Biochemist: This site on enoyl-CoA hydratase from a Halieaceae bacterium mixes greasy helical surfaces, charged side chains and a strand whose backbone needs hydrogen-bond partners. How does one minibinder satisfy them all?

The target sequence is: MAAALSWRLSCDFRLAREDIVLRIPAAAIGLCYPVEGIERITRRLGPSMARRLLVAAETFSAEQMLALGIVDAVYPTDSLHAAAQRYAESLIKLAPMAVTNMLEIIRQLEGGNLNREQADALAKACSDSADVQEGITAQREKRAPVFQNR

The starting binder is: MFKEELKKFQKALFSDPSSIVAIRRDLRKGKFVLVAYKKGNDEKFEKFAKKVEELAKEFGVEPKVYRIDDYYIIEIWFPFR

Computed backbone of the complex, before any changes:
Amino acid sequence: MAAALSWRLSCDFRLAREDIVLRIPAAAIGLCYPVEGIERITRRLGPSMARRLLVAAETFSAEQMLALGIVDAVYPTDSLHAAAQRYAESLIKLAPMAVTNMLEIIRQLEGGNLNREQADALAKACSDSADVQEGITAQREKRAPVFQNR
Amino acid sequence: MFKEELKKFQKALFSDPSSIVAIRRDLRKGKFVLVAYKKGNDEKFEKFAKKVEELAKEFGVEPKVYRIDDYYIIEIWFPFR
């Protein structure tokens, strides 16, 4: 029933059309939102926001969703798809190991199941990488880095 | 080439505006996935799902298409790093 919000919160980035609204009607119809969803929303947005969304069933505009961190950016209807493509293209220019490893750690934190030893190893792999050296060198030379995921 | 086919695919899929477009990194495959969230009815969903299947076959991607309430949800793996 409320799985659509859950998938949006489980993704890494969310770009919204400026004229959408968000409301979770669970309390309005007498349903408790799934516990895993309550946990995710609360960890992601904090308990205050979770109460407004889930218990009070408040309606939020796209601008409010942006201000509250529910979505990451808002665009006019005719530019949303182009903006999403540009956002994805900017991500692929970053060091792929760093992007992957930080997203892994962030997702573990959002799930409440951080493996500290694994997370430290993920961070160390990036520090030991040739890509971090390329990133530093490219910055000093004021050029775009060329990452090779190693 | 690769990038042009991806733009063509996205343009065809998103000719009817999405409410949200989300981006997810598939950590095991090391690929980004675009997830479109559209509002529609059963007739629009069926037409859209059929079009997604046709385009997915053409581009060798395997989308997941499903509906929750008034929304379509499409998970598409695009071949970019």
């Amino acid at each position: 029933m409320a799985a659509a919000l859950s998938w949006r919160l489980s993704c890494d980035f969310r770009l919204a059309r400026e004229d959408i609204v968000l409301r979770i009607p669970a309390a309005a119809i007498g349903l408790c939102y799934p516990v895993e969803g309550i946990e995710r929303i609360t960890r992601r947005l904090g308990p205050s926001m979770a109460r407004r969304l889930l218990v009070a069933a408040e309606t939020f505009s796209a601008e409010q969703m942006l201000a509250l961190g529910i979505v990451d950016a808002v665009y006019p209807t005719d530019s949303l798809h182009a903006a999403a493509q540009r956002y994805a293209e900017s991500l692929i220019k970053l060091a792929p190991m760093a992007v992957t490893n930080m997203l892994e750690i962030i997702r573990q934190l959002e799930g409440g199941n951080l493996n500290r030893e694994q997370a430290d190893a993920l961070a160390k792999a990036c520090s030991d990488s040739a890509d971090v050296q390329e990133g530093i060198t490219a910055q000093r030379e004021k050029r775009a880095p060329v990452f090779q995921n190693r | 080439m690769f990038k042009e086919e991806l733009k063509k695919f996205q343009k065809a899929l998103f000719s009817d505006p999405s409410s949200i477009v989300a981006i997810r990194r598939d950590l095991r495959k090391g690929k980004f996935v675009l997830v479109a969230y559209k509002k529609g009815n059963d007739e629009k969903f069926e037409k859209f799902a059929k079009k997604v299947e046709e385009l997915a076959k053409e581009f060798g991607v395997e989308p997941k298409v499903y509906r929750i309430d008034d929304y379509y949800i499409i998970e598409i793996w695009f071949p970019f790093r």

Structural biologist: Its first strand pairs with the target's strand from Asp12 to Arg17, while side chains reach the neighbouring helices. All structures and outcomes here are computed predictions, not measurements. Mutations are always in the binder, and the residues they touch are the target's. Each mutant is compared with the reference, the best design so far.

Biochemist: Take K7R and S19A. Lys7 rests on target Gln85, and Ser19 pairs its backbone with Arg17.

Structural biologist: The mutant ranks far worse. It has no reliable pose, so contacts cannot explain why such modest changes fail.

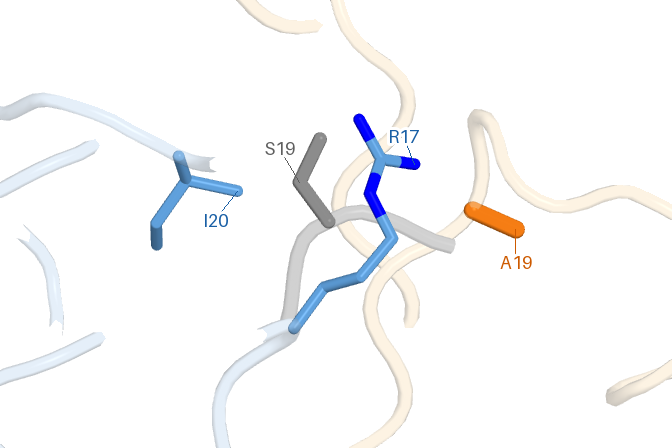
S19A overlaid on the reference pose near target Arg17 and Ile20, with the old side chain gray, the new one orange and target residues blue. Here and below, any dashes link polar atoms that lie close in one sampled model; the text goes by what most predictions agree on, which may be fewer bonds.

Biochemist: What about S18D, Y37M and D69I? Ser18 hydrogen-bonds to target Arg17 and His81, Tyr37 lies against Trp7 and Arg8, and Asp69 grazes Met1.

Structural biologist: Computed binding drops sharply, and the placement is uncertain. Losing the serine hydroxyl or the aromatic ring might contribute.

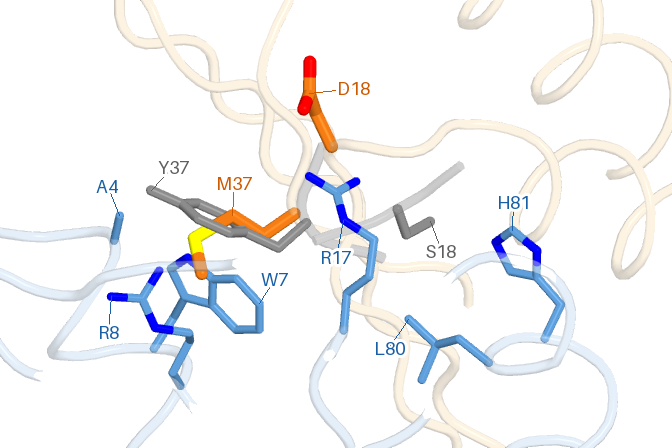
Y37M and S18D overlaid on the reference pose, with target Trp7, Arg8, Arg17 and His81.

Biochemist: And I20W, R24I and R81I? Binder Ile20 meets target Ala16 and Ile20, Arg24 touches Cys11, and Arg81 brushes Ile92 and Pro96.

Structural biologist: They are expected to hurt badly. No dependable complex emerges; tryptophan may be too bulky beside the paired strands.

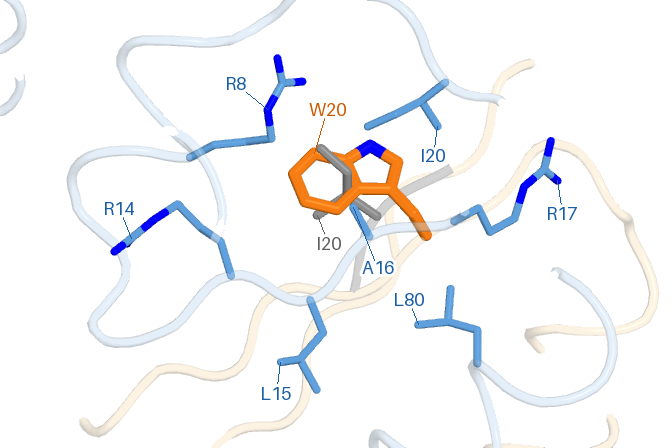
I20W near target Ala16, Arg17 and Ile20.

Biochemist: Consider K3Y, A22V and L27T. Lys3 contacts target Glu89, Ala22 meets Cys11, and Leu27 lies on Thr100, Glu104 and Arg107.

Structural biologist: The predicted effect is strongly negative. With the pose unresolved, no single mutation can be blamed.

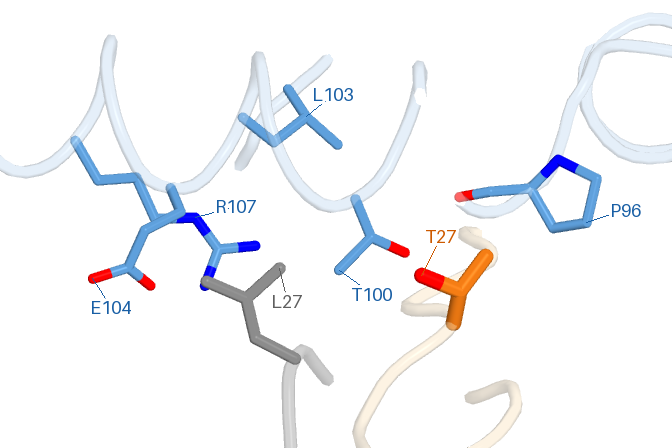
L27T overlaid on the reference pose beside target Thr100, Glu104 and Arg107.

Biochemist: Suppose A22V comes with L27E and V35N, where Val35 just reaches target Cys11?

Structural biologist: This also ranks far worse, without a trustworthy pose. Glutamate near target Glu104 could be repelled, though A22V is common to both mutants.

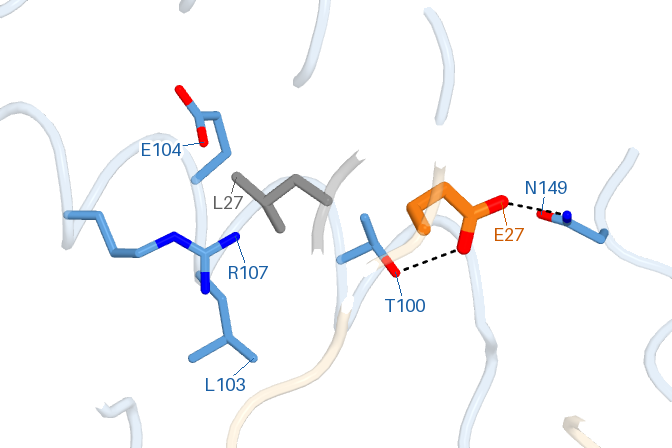
L27E near target Thr100, Glu104 and Arg107.

Biochemist: How about A22M and I23H? Ala22 sits on target Cys11. Ile23 pairs with the backbone of Asp12 and Phe13 and nestles against Phe13, Tyr87 and Ala88.

Structural biologist: Computed binding falls steeply. The pose is uncertain, but polar histidine plausibly suits that hydrophobic patch poorly.

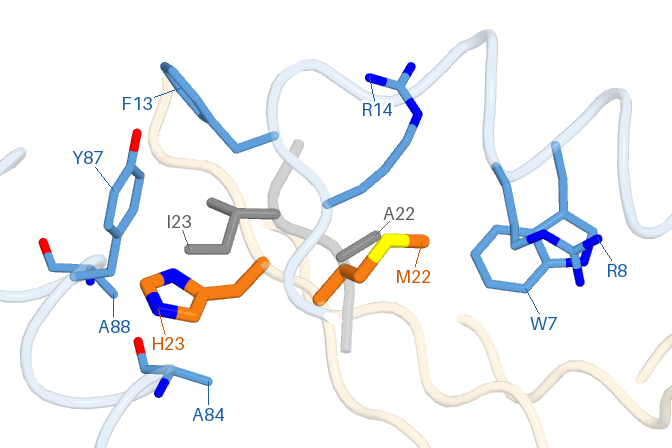
I23H and A22M overlaid on the reference pose, with target Phe13, Arg14, Tyr87 and Ala88.

Biochemist: What of S19A, L27R and F32L? Ser19 pairs with target Arg17, Leu27 lies by Thr100, and Phe32 covers Leu91 and Ile92.

Structural biologist: The mutant ranks much worse and cannot be placed reliably. Shrinking Phe32 might cost hydrophobic packing.

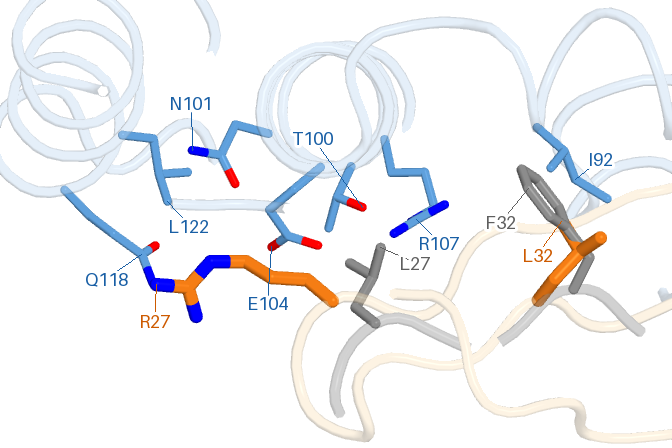
L27R and F32L with target Ile92, Thr100, Glu104 and Arg107.

Biochemist: Then K3E and V21P? Lys3 touches target Glu89, while Val21 pairs with Leu15's backbone and contacts Leu80 and Ala84.

Structural biologist: These are expected to hurt greatly, and no convincing pose remains. Proline lacks the amide hydrogen used in strand pairing, and glutamate could repel Glu89.

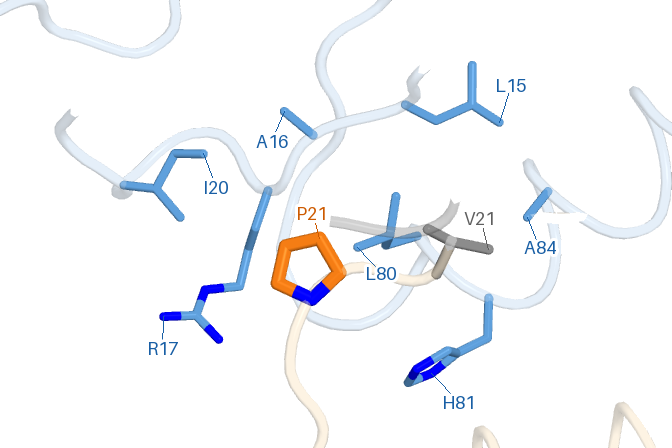
V21P overlaid on the reference pose near target Leu15, Leu80 and Ala84.

Biochemist: What happens with I23F, R24K and Y37F? The old residues touch target Phe13, Tyr87 and Ala88; Cys11; and Trp7 and Arg8, respectively.

Structural biologist: It ranks worse. The complex is too uncertain to explain the loss, so the starting design remains the reference.

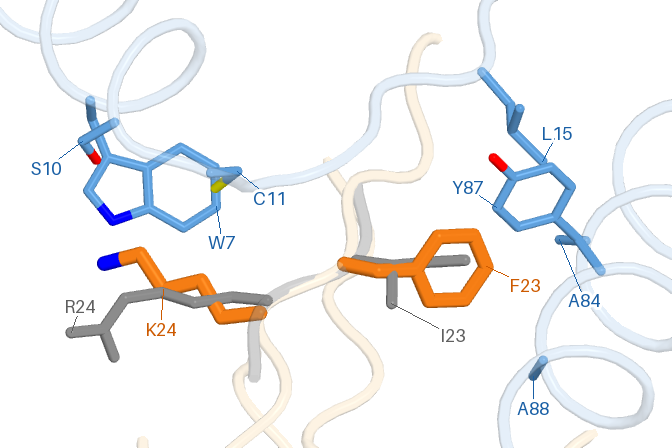
I23F and R24K with target Cys11, Leu15, Tyr87 and Ala88.

Biochemist: Take R25F, L27R and K39D. Arg25 bonds through its backbone to target Asp12 and Arg107, hydrogen-bonds to Thr100 and touches Leu103. Leu27 lies on Thr100, Glu104 and Arg107; Lys39 has no steady partner.

Structural biologist: Computed binding goes up, and all three mutations enter the reference. Phe25 keeps the backbone bonds and packs against target Phe13, Ala88, Leu91 and Leu103, while binder Phe32 leaves Leu91 and Ile92. Arg27 only skims the surface, and Asp39 stays clear. Burying a ring among hydrophobic residues probably drives the gain, though R25F is not isolated.

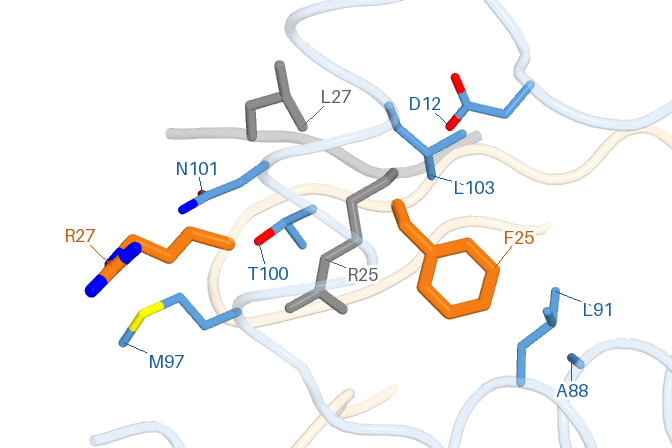
R25F and L27R with target Asp12, Ala88, Leu91, Thr100 and Leu103.

Biochemist: From there, D16K, S19A and I23F? Asp16 grazes target His81, Ser19 pairs with Arg17, and Ile23 keeps its strand bonds while packing on Tyr87.

Structural biologist: The predicted effect is positive, making this the reference. Phe23 reaches target Leu15, Ala84, Tyr87 and Ala88, the backbone pairing survives, and Lys16 has no steady contact. The larger ring likely fills the patch better. Both I23F and S19A appeared in losing mutants, so accompanying residues evidently matter.

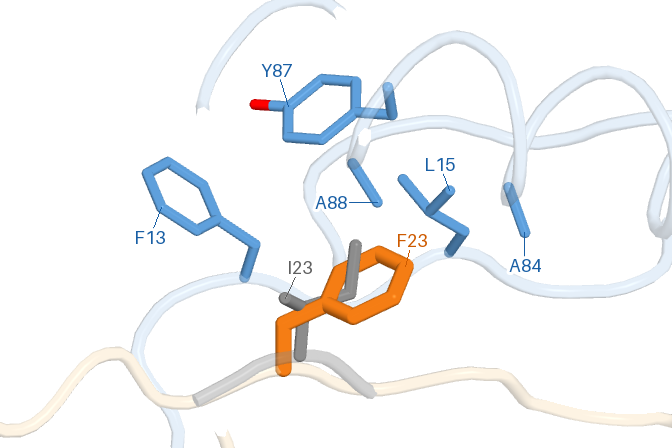
I23F among target Leu15, Ala84, Tyr87 and Ala88.

Biochemist: And A19R, F23I and F32G? Ala19 pairs with target Arg17, Phe23 occupies that patch, and Phe32 now rests on Cys11.

Structural biologist: This ranks far worse. Arg19 brings positive charge beside target Arg17, Ile23 touches Phe13 and Leu91 in place of Leu15 and Ala84, and Gly32 loses contact. Repulsion, altered packing and glycine's weakening of a strand could each contribute.

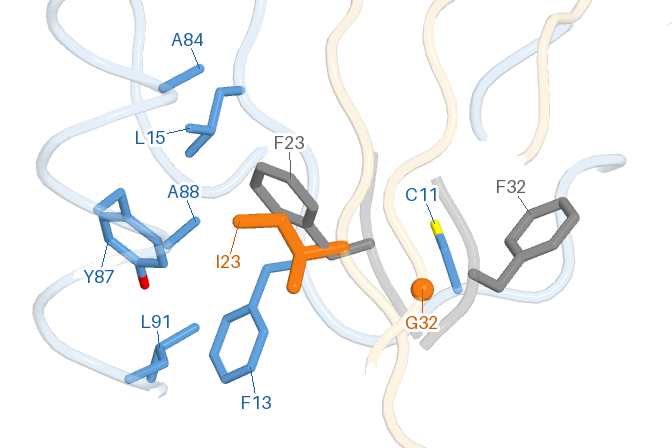
F23I and F32G with target Cys11, Phe13, Leu15, Ala84 and Leu91.

Biochemist: What about L6V and S18V? Leu6 has no steady target contact, and Ser18 now only brushes Arg17 and Leu80.

Structural biologist: They are expected to help, and both are carried forward. Val18 settles against target Leu80, while Val6 stays off the interface. A nonpolar partner for that leucine is the likelier explanation, although Val6 could act through the fold.

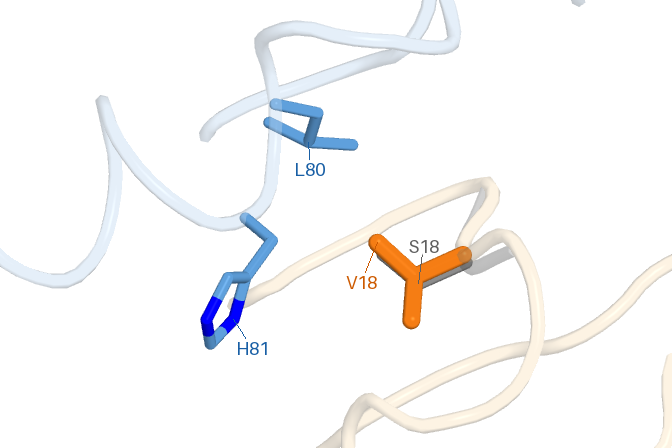
S18V beside target Leu80 and His81.

Biochemist: Consider K7R, Q10A and A22E. Lys7 and Gln10 have no steady partners here; Ala22 meets target Cys11 and Arg14.

Structural biologist: Computed binding goes down sharply. Arg7 forms a salt bridge with target Glu89, Glu22 forms one with Arg14, and Ala10 touches Gln85. But the binder shifts, and its Val18, Arg27 and Phe32 lose target Leu80, Leu122 and Cys11, respectively. The ion pairs apparently cannot repay that packing.

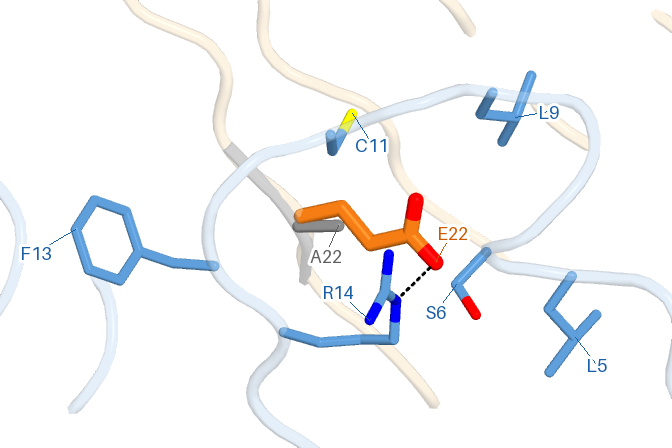
A22E with target Ser6, Cys11 and Arg14.

Biochemist: And K7R with K11P? Neither lysine steadily touches the target.

Structural biologist: The predicted effect is strongly negative. Arg7 merely grazes target Gln85 and Glu89, Pro11 makes no steady contact, and the binder shifts, losing the same packing. Proline may distort the first helix.

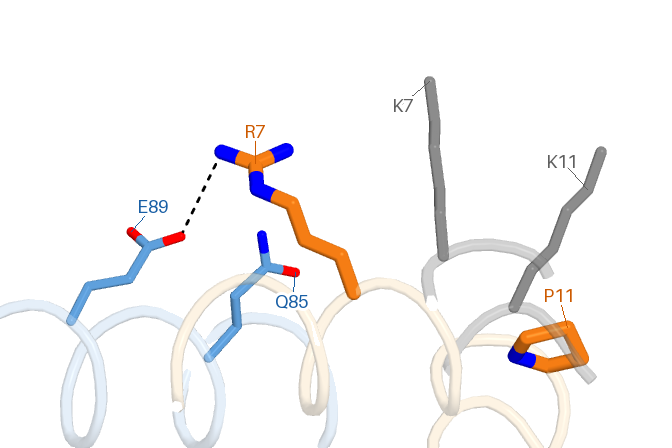
K11P and K7R with target Gln85 and Glu89.

Biochemist: What about K7R, A22E and Y37F? Ala22 lies on target Cys11 and Arg14, while Lys7 and Tyr37 lack steady contacts.

Structural biologist: It ranks far worse. Both salt bridges return and Phe37 touches target Ala3 and Ile20, yet binder Phe32 again leaves Cys11. Glutamate may crowd a spot suited to alanine, though the contacts hardly explain so large a loss.

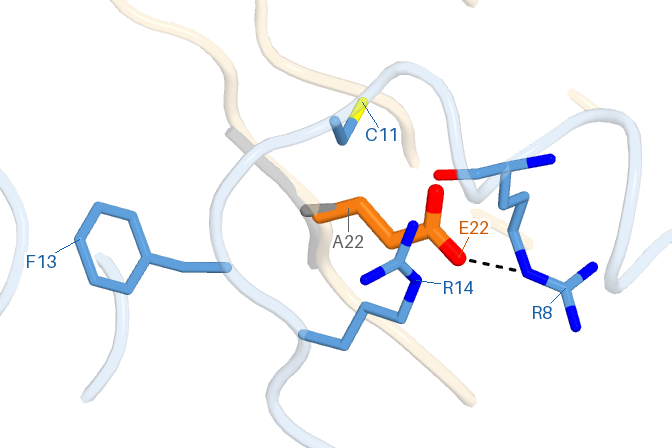
A22E with target Arg8, Cys11 and Arg14.

Biochemist: How do F32L, L34M and I68Q fare? Phe32 lies against target Leu9 and Cys11, Leu34 brushes Leu5 and Leu9, and Ile68 grazes Met1.

Structural biologist: They are expected to hurt severely, with no reliable pose. These strand residues may support the binder's own fold as well as the interface.

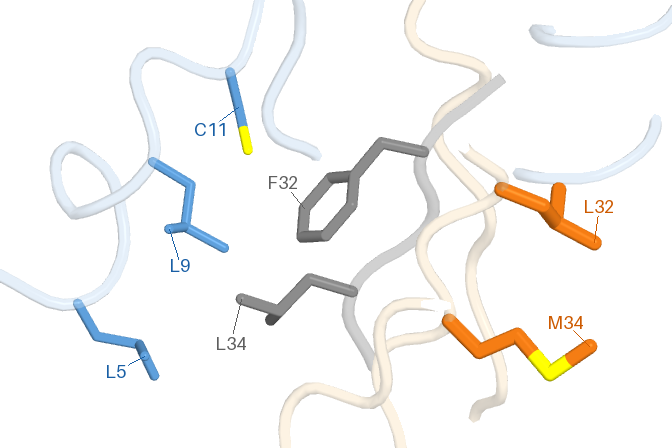
F32L and L34M overlaid on the reference pose near target Leu5, Leu9 and Cys11.

Biochemist: And A22E, R24K and Y66F? Ala22 touches target Cys11 and Arg14. Arg24 hydrogen-bonds to Leu9's backbone and lies against Asp12 and the like-charged Arg107. Tyr66 has no steady contact.

Structural biologist: Computed binding falls a long way. Glu22 again bridges to target Arg14, but Lys24 loses the Leu9 bond while staying near Arg107. The binder shifts, giving up packing on Leu80, Leu122 and Cys11. Arginine's guanidinium may help anchor this end, though the glutamate is equally suspect.

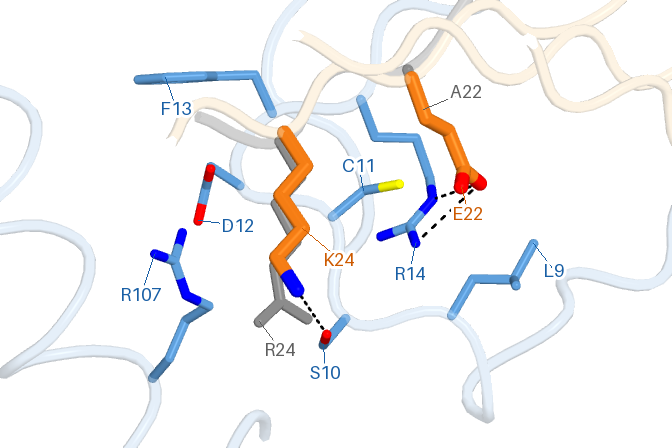
R24K and A22E with target Leu9, Cys11, Asp12, Arg14 and Arg107.

Biochemist: Which design comes out best?

Structural biologist: The one carrying L6V, D16K, S18V, S19A, I23F, R25F, L27R and K39D. It ranks far better than the start, with a confidently predicted interface.

Its sequence is: MFKEEVKKFQKALFSKPVAIVAFRFDRRKGKFVLVAYKDGNDEKFEKFAKKVEELAKEFGVEPKVYRIDDYYIIEIWFPFR

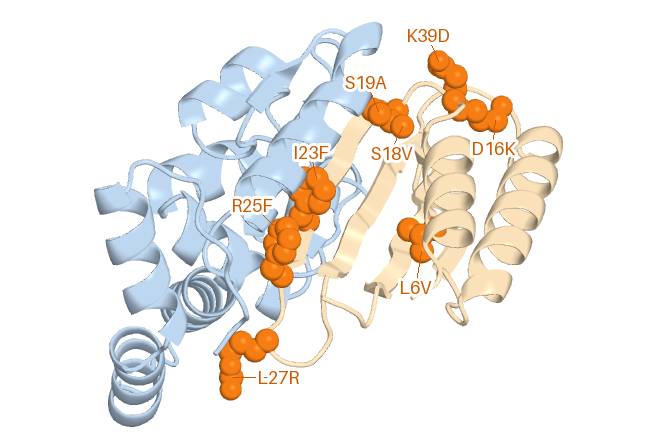
The final complex, with the target pale blue, the binder pale orange and side chains that differ from the start as orange spheres.

Biochemist: So what does this target want?

Structural biologist: The predictions favor an unbroken binder strand, with positions 19, 21, 23 and 25 bonding through their backbones to target Arg17, Leu15, Phe13 and Asp12. Hydrophobic side chains should fill the space beside it: binder Val18 and Val21 against target Leu80, Phe23 against Leu15, Ala84, Tyr87 and Ala88, and Phe25 against Phe13, Leu91 and Leu103. Around these, they favor a small Ala22, Arg24 bonding to target Leu9, Arg27 lying on Thr100 and Leu122, and an aromatic Phe32 over Leu9 and Cys11.

They argue against proline in the pairing strand or first helix, a polar residue at binder position 23, positive charge at 19, enlarging 22 and shrinking 32. Every mutant with K7R loses too. Since mutations always come in groups, these individual preferences are inferences, but added salt bridges never rescue a mutant that gives up the reference's packing.